Q: The target is a DsrE family protein from the Terrabacteria group: MAVITVKVSGAPYGSEAFYNTMRFVLAALSEGHEVNVFLLGDAVAAARKGQETPEFPGLLEGAMPNAEELLKSAIRMGARVKACGVCCKQRAITQEDMVEGCSIGSMKDLANWIVYSDKSVDF

The starting minibinder is: GESVAAVARREGRSPERLALLIRRLLREAPVSPATREQLRSIQREAVNNVFYPNEARMARLADRLARIVRGDPELARRFFRIARELQ

Folding the sequences together gives this model.
Amino acid sequence: MAVITVKVSGAPYGSEAFYNTMRFVLAALSEGHEVNVFLLGDAVAAARKGQETPEFPGLLEGAMPNAEELLKSAIRMGARVKACGVCCKQRAITQEDMVEGCSIGSMKDLANWIVYSDKSVDF
Amino acid sequence: GESVAAVARREGRSPERLALLIRRLLREAPVSPATREQLRSIQREAVNNVFYPNEARMARLADRLARIVRGDPELARRFFRIARELQ
């Protein structure tokens, strides 16, 4: 068992960055590791409540799943999630706008998470 | 009491709960290498269901878990205990 801090800055839709981040996070949680997820830049939008994406029978590999639902799944499996406060302000995202289990954090929080983790991974 | 199958189907309604249940079984129960790999395979498919939801697929995973658990009384006892603790 290890403590892993994961940083992600890519937009939750339009690329595979957030999708691949969540694949790693859920796999690590399944292996019994503690996982911290820090959302930076455009990735903070993943934490917004009320995201809607169509569900299709036979969803093709590579389709972009609902980022809010992926993040909530990680939280249910024990992930700690923080979103950069400056990045949220720039996008008019408040704590009230975010899913339960995600809190606003600072670069100091990220630095502390990295310092006290066994590993860190960037997406 | 509930049967192994009934508990597995209930837990299988949530991919996350099924994955966490299997994580606990793999940590706590002495199982053969073959059984360990079968459980890991089910867990990976449950995690994939987070990305690509499909109720029928989860029901089949729950049934597979139930068959493994029913075949091992010690595993079954731990299975029921862990399922209760996760509630």
């Amino acid at each position: 068992m290890a403590v892993i801090t994961v940083k992600v800055s890519g937009a939750p839709y339009g690329s595979e960055a957030f999708y691949n981040t969540m694949r790693f996070v859920l796999a690590a949680l399944s292996e019994g590791h503690e996982v911290n997820v820090f959302l930076l830049g455009d990735a903070v939008a993943a934490a917004r409540k009320g995201q809607e994406t169509p569900e299709f029978p036979g969803l093709l590999e590579g389709a972009m799943p609902n980022a809010e639902e992926l993040l909530k799944s990680a939280i249910r499996m024990g992930a700690r999630v923080k979103a950069c406060g400056v990045c949220c302000k720039q996008r008019a995202i408040t704590q009230e706008d975010m899913v339960e289990g995600c809190s606003i954090g600072s670069m100091k929080d990220l630095a502390n998470w990295i310092v006290y983790s066994d590993k860190s991974v960037d997406f | 009491g509930e049967s192994v199958a009934a508990v597995a189907r209930r837990e299988g309604r949530s991919p996350e709960r099924l994955a966490l249940l299997i994580r606990r079984l793999l940590r706590e129960a002495p199982v053969s290498p073959a059984t360990r790999e079968q459980l890991r395979s089910i867990q990976r498919e449950a995690v994939n269901n987070v990305f690509y939801p499909n109720e029928a697929r989860m029901a089949r995973l729950a049934d597979r878990l139930a068959r493994i658990v029913r075949g091992d009384p010690e595993l079954a006892r731990r299975f029921f205990r862990i399922a209760r603790e996760l509630q």

A: All structures and binding effects discussed here are computed predictions, not measurements.

Q: The first variant is V7T/Q38A, in binder helices 1 and 3, where neither residue keeps contact with the target. Is binding predicted to improve on the starting design?

A: No, predicted binding is on a par. The new residues also stay clear of the target, which probably explains it. The start remains the incumbent, our best design so far.

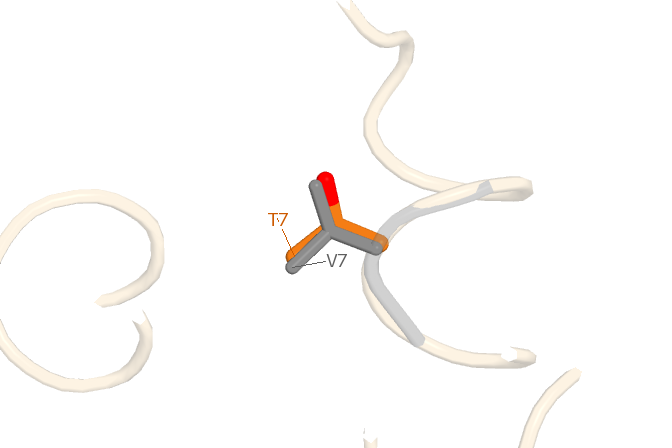
V7T, with no target residue near enough to draw; close-ups show old side chains in gray, new ones in orange and target residues in blue. Each close-up shows one of several predicted models, with close polar atoms joined by dashes; the text goes by what most predictions agree on, which may be fewer bonds.

Q: Binder R23, in helix 2, hydrogen-bonds to the backbone of target L29 and touches S30 and G32. Binder F51, in helix 3, nestles among target Y19, M22, R23, L26 and L70. Is R23H/F51V a predicted improvement?

A: No, it is a large predicted step backward, with no reliable bound arrangement. Shorter side chains may fail to reach their partners, but either change could be responsible.

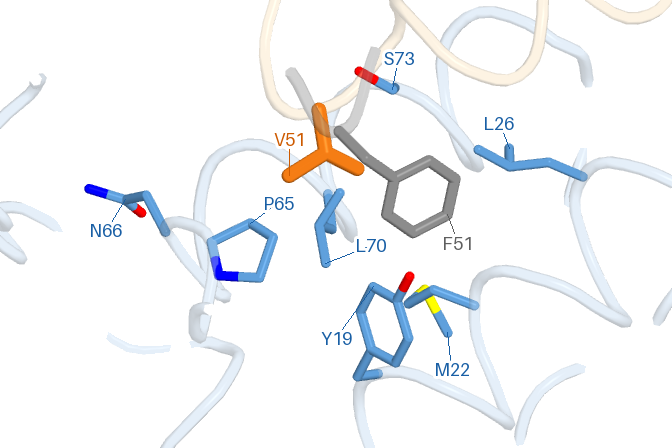
F51V, overlaid on the earlier design's pose, with target Y19, M22, L26 and L70.

Q: How does binding shift with R23K/F51Y, which keeps the charge and the ring at those same contacts?

A: It shifts sharply downward in the prediction, and the binder's placement is uncertain. Lysine lacks arginine's spread of hydrogen-bond donors, and tyrosine may push a hydroxyl into a largely nonpolar patch.

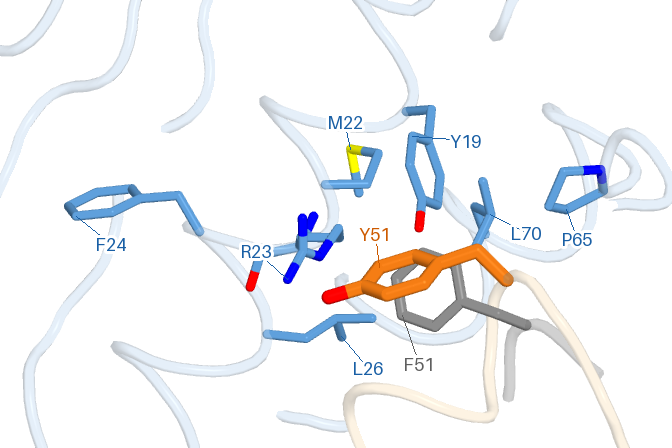
F51Y among target Y19, M22, R23, L26 and L70.

Q: In binder helix 2, A19 grazes target S30 and M77, while binder L26 has no lasting contact. Would you expect A19F/L26M to help engagement?

A: Yes, it is expected to help, and it becomes the incumbent. F19 lies against target L29, S30 and M77, while M26 stays off the interface. The ring plausibly fills space that alanine leaves empty, though its effect is not isolated.

Elsewhere, binder R40 now touches target E31, and binder R44 forms a salt bridge with it. Binder R23 leaves target G32 and moves its hydrogen bond from the backbone of L29 to that of M77. Binder Y52 loses its hydrogen bond to target Y19.

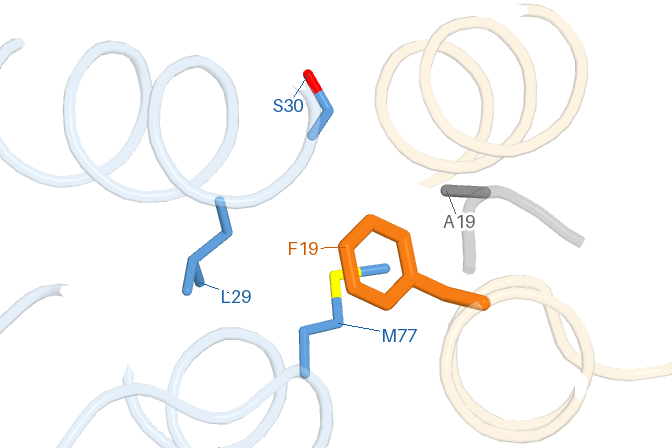
A19F beside target L29, S30 and M77.

Q: F19Y/V47I alters that new ring and binder V47, which rests on target L26 and M77 from helix 3. Stronger or weaker?

A: Much weaker, by prediction, with no dependable pose to inspect. An added hydroxyl or an extra methyl group might crowd the surface around target M77.

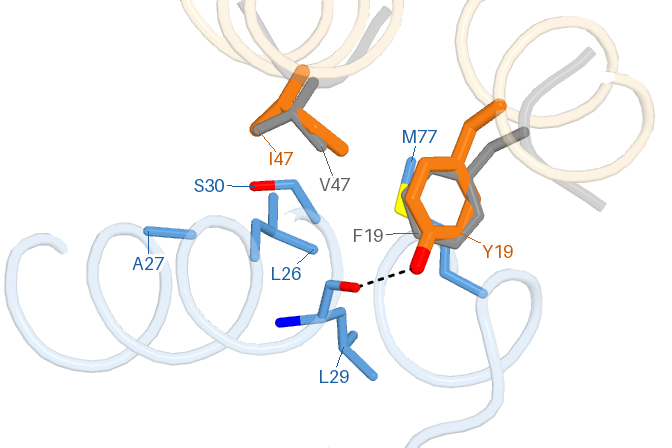
F19Y/V47I with target L26, L29, S30 and M77.

Q: Binder R44, in helix 3, pairs with target E31, and binder F51 contacts target Y19, R23, L26 and L70. Is the effect of R44E/F51Y on affinity positive, negative or null?

A: The computed effect is strongly negative, and no trustworthy complex emerges. Glutamate would likely repel target E31, but F51Y also appears in an earlier losing variant, so charge reversal may not be the whole cause.

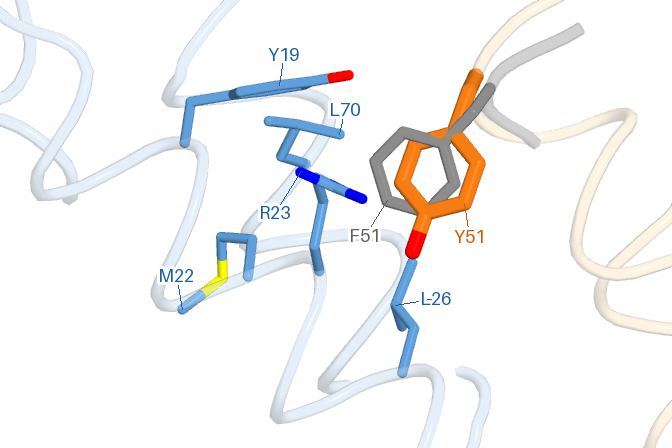
F51Y surrounded by target Y19, M22, R23, L26 and L70.

Q: Binder L20, in helix 2, now only brushes target R76, and binder L65, in helix 4, is off the interface. Compared with the incumbent, does L20M/L65A improve binding?

A: Yes, predicted binding improves, and both changes carry forward. M20 settles against target R76 and M77, while A65 makes no lasting contact. Flexible, unbranched methionine may follow this surface better than leucine, although L65A could contribute indirectly.

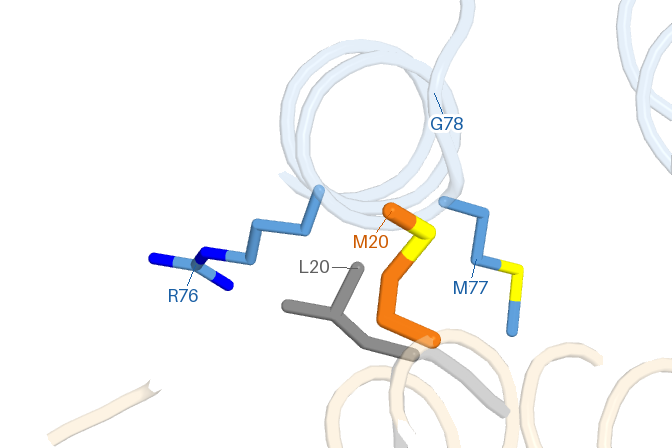
L20M next to target R76, M77 and G78.

Q: Binder R23 hydrogen-bonds to the backbone of target M77, and binder V47 sits against target L26 and M77. Is R23L/V47A predicted to be an improvement?

A: No, the prediction is a step backward. L23 holds no contact, A47 only skims target L26, S30 and M77, and binder V50 loses target M77. Leucine's side chain cannot donate a hydrogen bond and alanine covers less surface, so both may cost something.

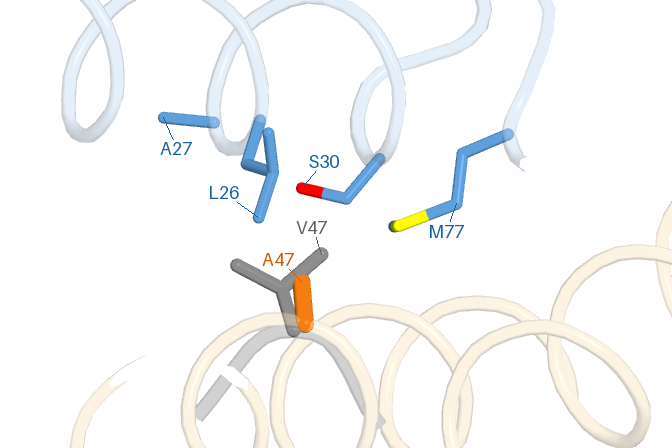
V47A facing target L26, A27, S30 and M77.

Q: Binder M20 leans on target R76 and M77, while binder Q43, in helix 3, just reaches target S30. How does binding shift, if at all, with M20Y/Q43H?

A: Modelled binding shifts far downward. H43 makes fuller contact with target S30, but Y20 loses M77 and scarcely meets R76. A rigid ring may fit poorly where methionine can bend, though the histidine could also hurt.

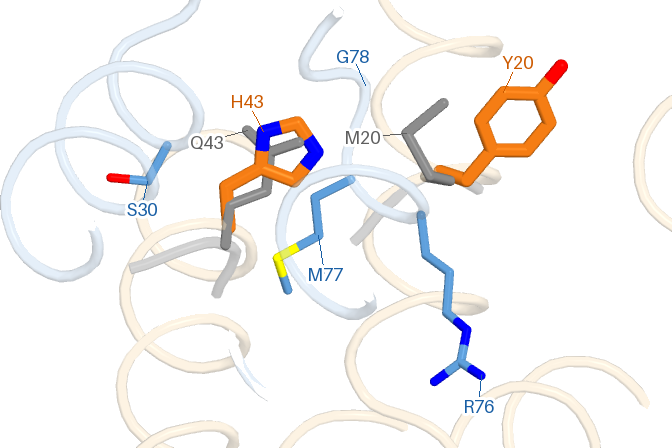
M20Y/Q43H with target S30, R76, M77 and G78.

Q: R23L/Y52G replaces the arginine bonded to target M77's backbone and a binder loop tyrosine that lightly touches target Y19. Should that help engagement?

A: No, it is expected to hinder engagement severely. Neither new residue keeps a contact, and binder V50 loses target M77. The drop exceeds that of R23L/V47A, hinting that Y52 matters beyond its light contact, perhaps because glycine loosens the loop.

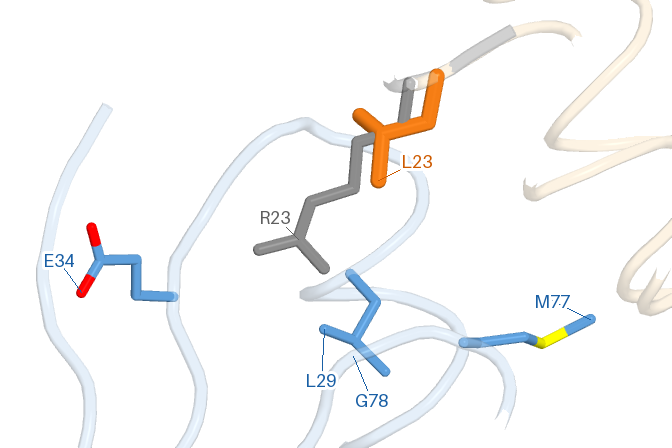
R23L near target L29, E34, M77 and G78.

Q: M20F/R44S changes the binder's contact with target R76 and M77, along with its salt bridge to E31. Is binding stronger or weaker?

A: Far weaker in the prediction, with a pose too uncertain to interpret. Serine cannot supply the charge pair, and phenylalanine may share tyrosine's apparent difficulty at binder position 20.

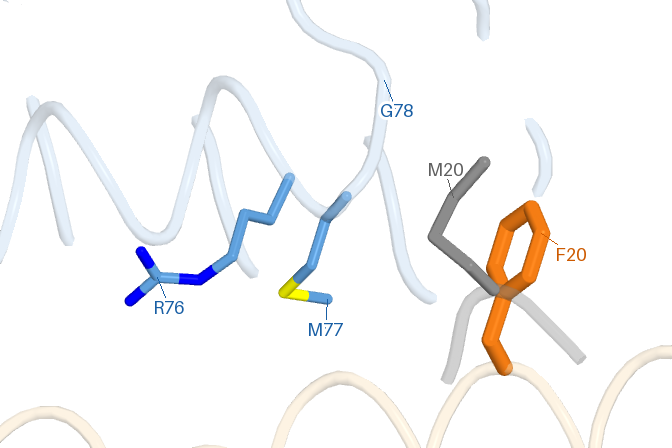
M20F beside target R76, M77 and G78.

Q: Binder E16, in helix 2, hydrogen-bonds to target S73 and lies against S73, R76 and M77. Binder R44 pairs with target E31. Is the effect of E16D/R44H positive, negative or null?

A: Strongly negative for predicted affinity. D16 keeps target R76 and M77 but loses S73, H44 merely brushes target S30, and binder V50 loses target M77. Both replacements seem too short for the original polar contacts, and histidine is usually uncharged.

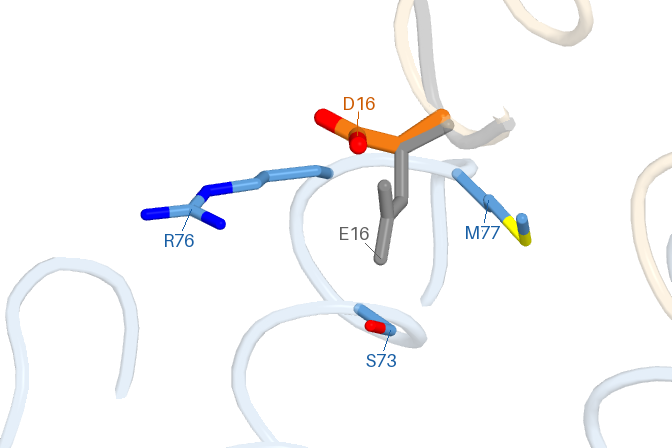
E16D with target S73, R76 and M77.

Q: R23Q/R44Y replaces the binder arginines that engage target M77's backbone and E31. Does binding improve on the incumbent?

A: No, predicted binding declines steeply. Q23 finds no regular partner, Y44 rests on target S30 with no salt bridge, and binder V47 loses target M77. Polarity alone may not replace arginine's reach and charge.

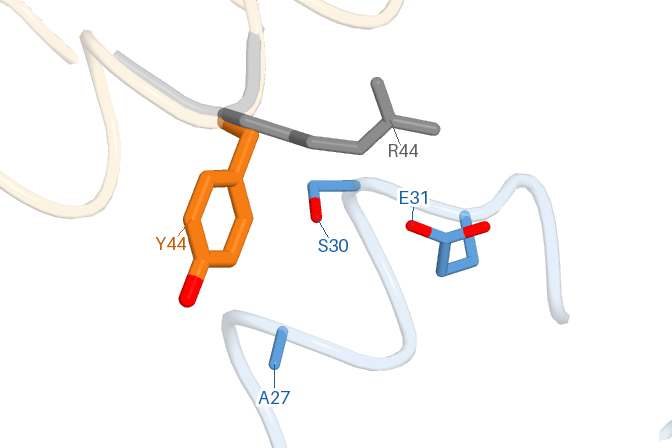
R44Y near target A27, S30 and E31.

Q: Binder R40, in helix 3, touches target E31, and binder M20 covers target R76 and M77. Is M20S/R40Y predicted to be an improvement?

A: No, it is a major predicted step backward. S20 hydrogen-bonds to target R76's backbone, Y40 meets target E31 and G32, and binder Q43 gains contact with target S30. However, binder R23 and V47 both lose target M77. The new contacts apparently cannot make up for less coverage of M77 and less positive charge near E31.

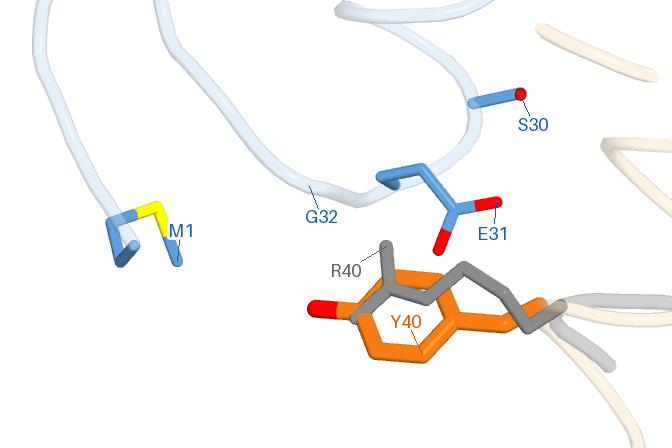
R40Y with target M1, S30, E31 and G32.

Q: Binder L21, in helix 2, has no lasting target contact, and binder A46, in helix 3, grazes target M77. How does binding shift with L21A/A46I?

A: It shifts upward in the prediction, making this the incumbent. A21 stays off the interface, and I46 still only grazes target M77. Binder R23 moves its hydrogen bond to target H33's backbone, and binder V47 loses target M77. These contacts do not readily explain the gain.

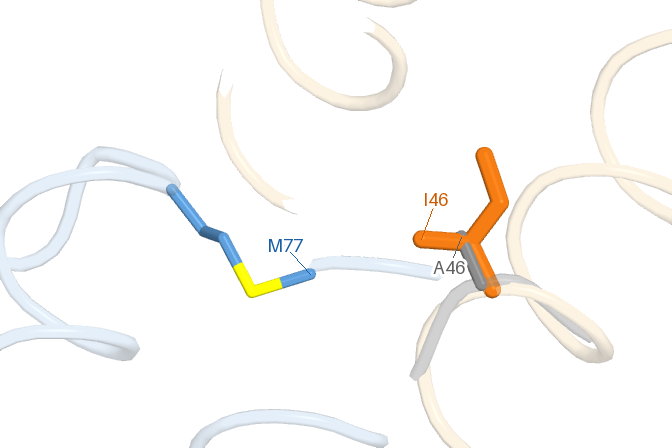
A46I beside target M77.

Q: Binder R70 and E74, in helices 4 and 5, keep no contact with the target. Would you expect R70E/E74A to help?

A: No, modelled engagement seems unaffected, so the incumbent stays. Neither replacement engages the target, and these charges probably lie too far away to matter.

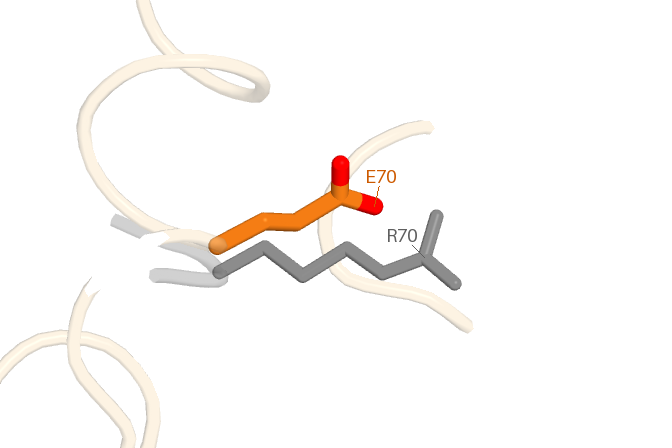
R70E, with no target residue close enough to show.

Q: Which design is best overall?

A: The one carrying A19F/L20M/L21A/L26M/A46I/L65A. It is predicted to bind far better than the start, and its interface is modelled with confidence.

Its sequence is: GESVAAVARREGRSPERLFMAIRRLMREAPVSPATREQLRSIQREIVNNVFYPNEARMARLADRAARIVRGDPELARRFFRIARELQ

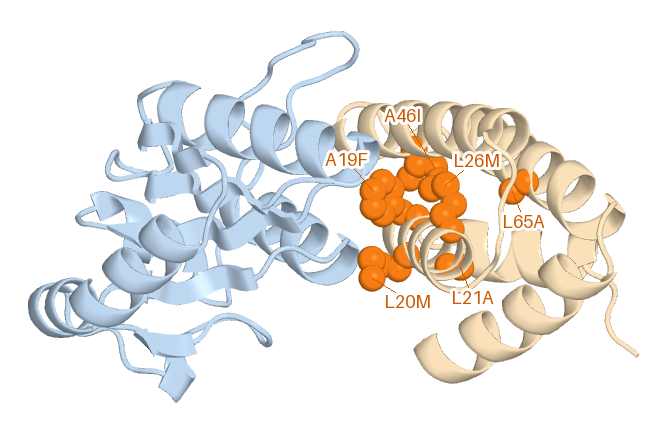
The final complex, with the target pale blue, the binder pale orange and side chains that differ from the start as orange spheres.

Q: What does this target want from a binder?

A: The predictions favor nonpolar coverage of the target's helices by binder helices 2 and 3. That means phenylalanine at binder position 19 against target L29, S30 and M77, and flexible methionine at 20 against target R76, M77 and G78. Binder V47 and V50 cover target L26, with V50 also reaching M77, while binder F51 sits among target Y19, R23, L26 and L70.

Around that patch, they favor long, charged side chains. Binder E16 hydrogen-bonds to target S73, and binder R23 to target H33's backbone. Binder R27 and R44 form salt bridges with target E34 and E31 respectively, and binder R40 also touches E31.

The predictions disfavor variants with tyrosine at binder position 19 or 51, valine at 51, a ring or serine at 20, alanine or isoleucine at 47, glycine at 52, a shorter acid at 16, or replacements for R23, R40 or R44. Those changes all come in pairs, so individual blame remains an inference.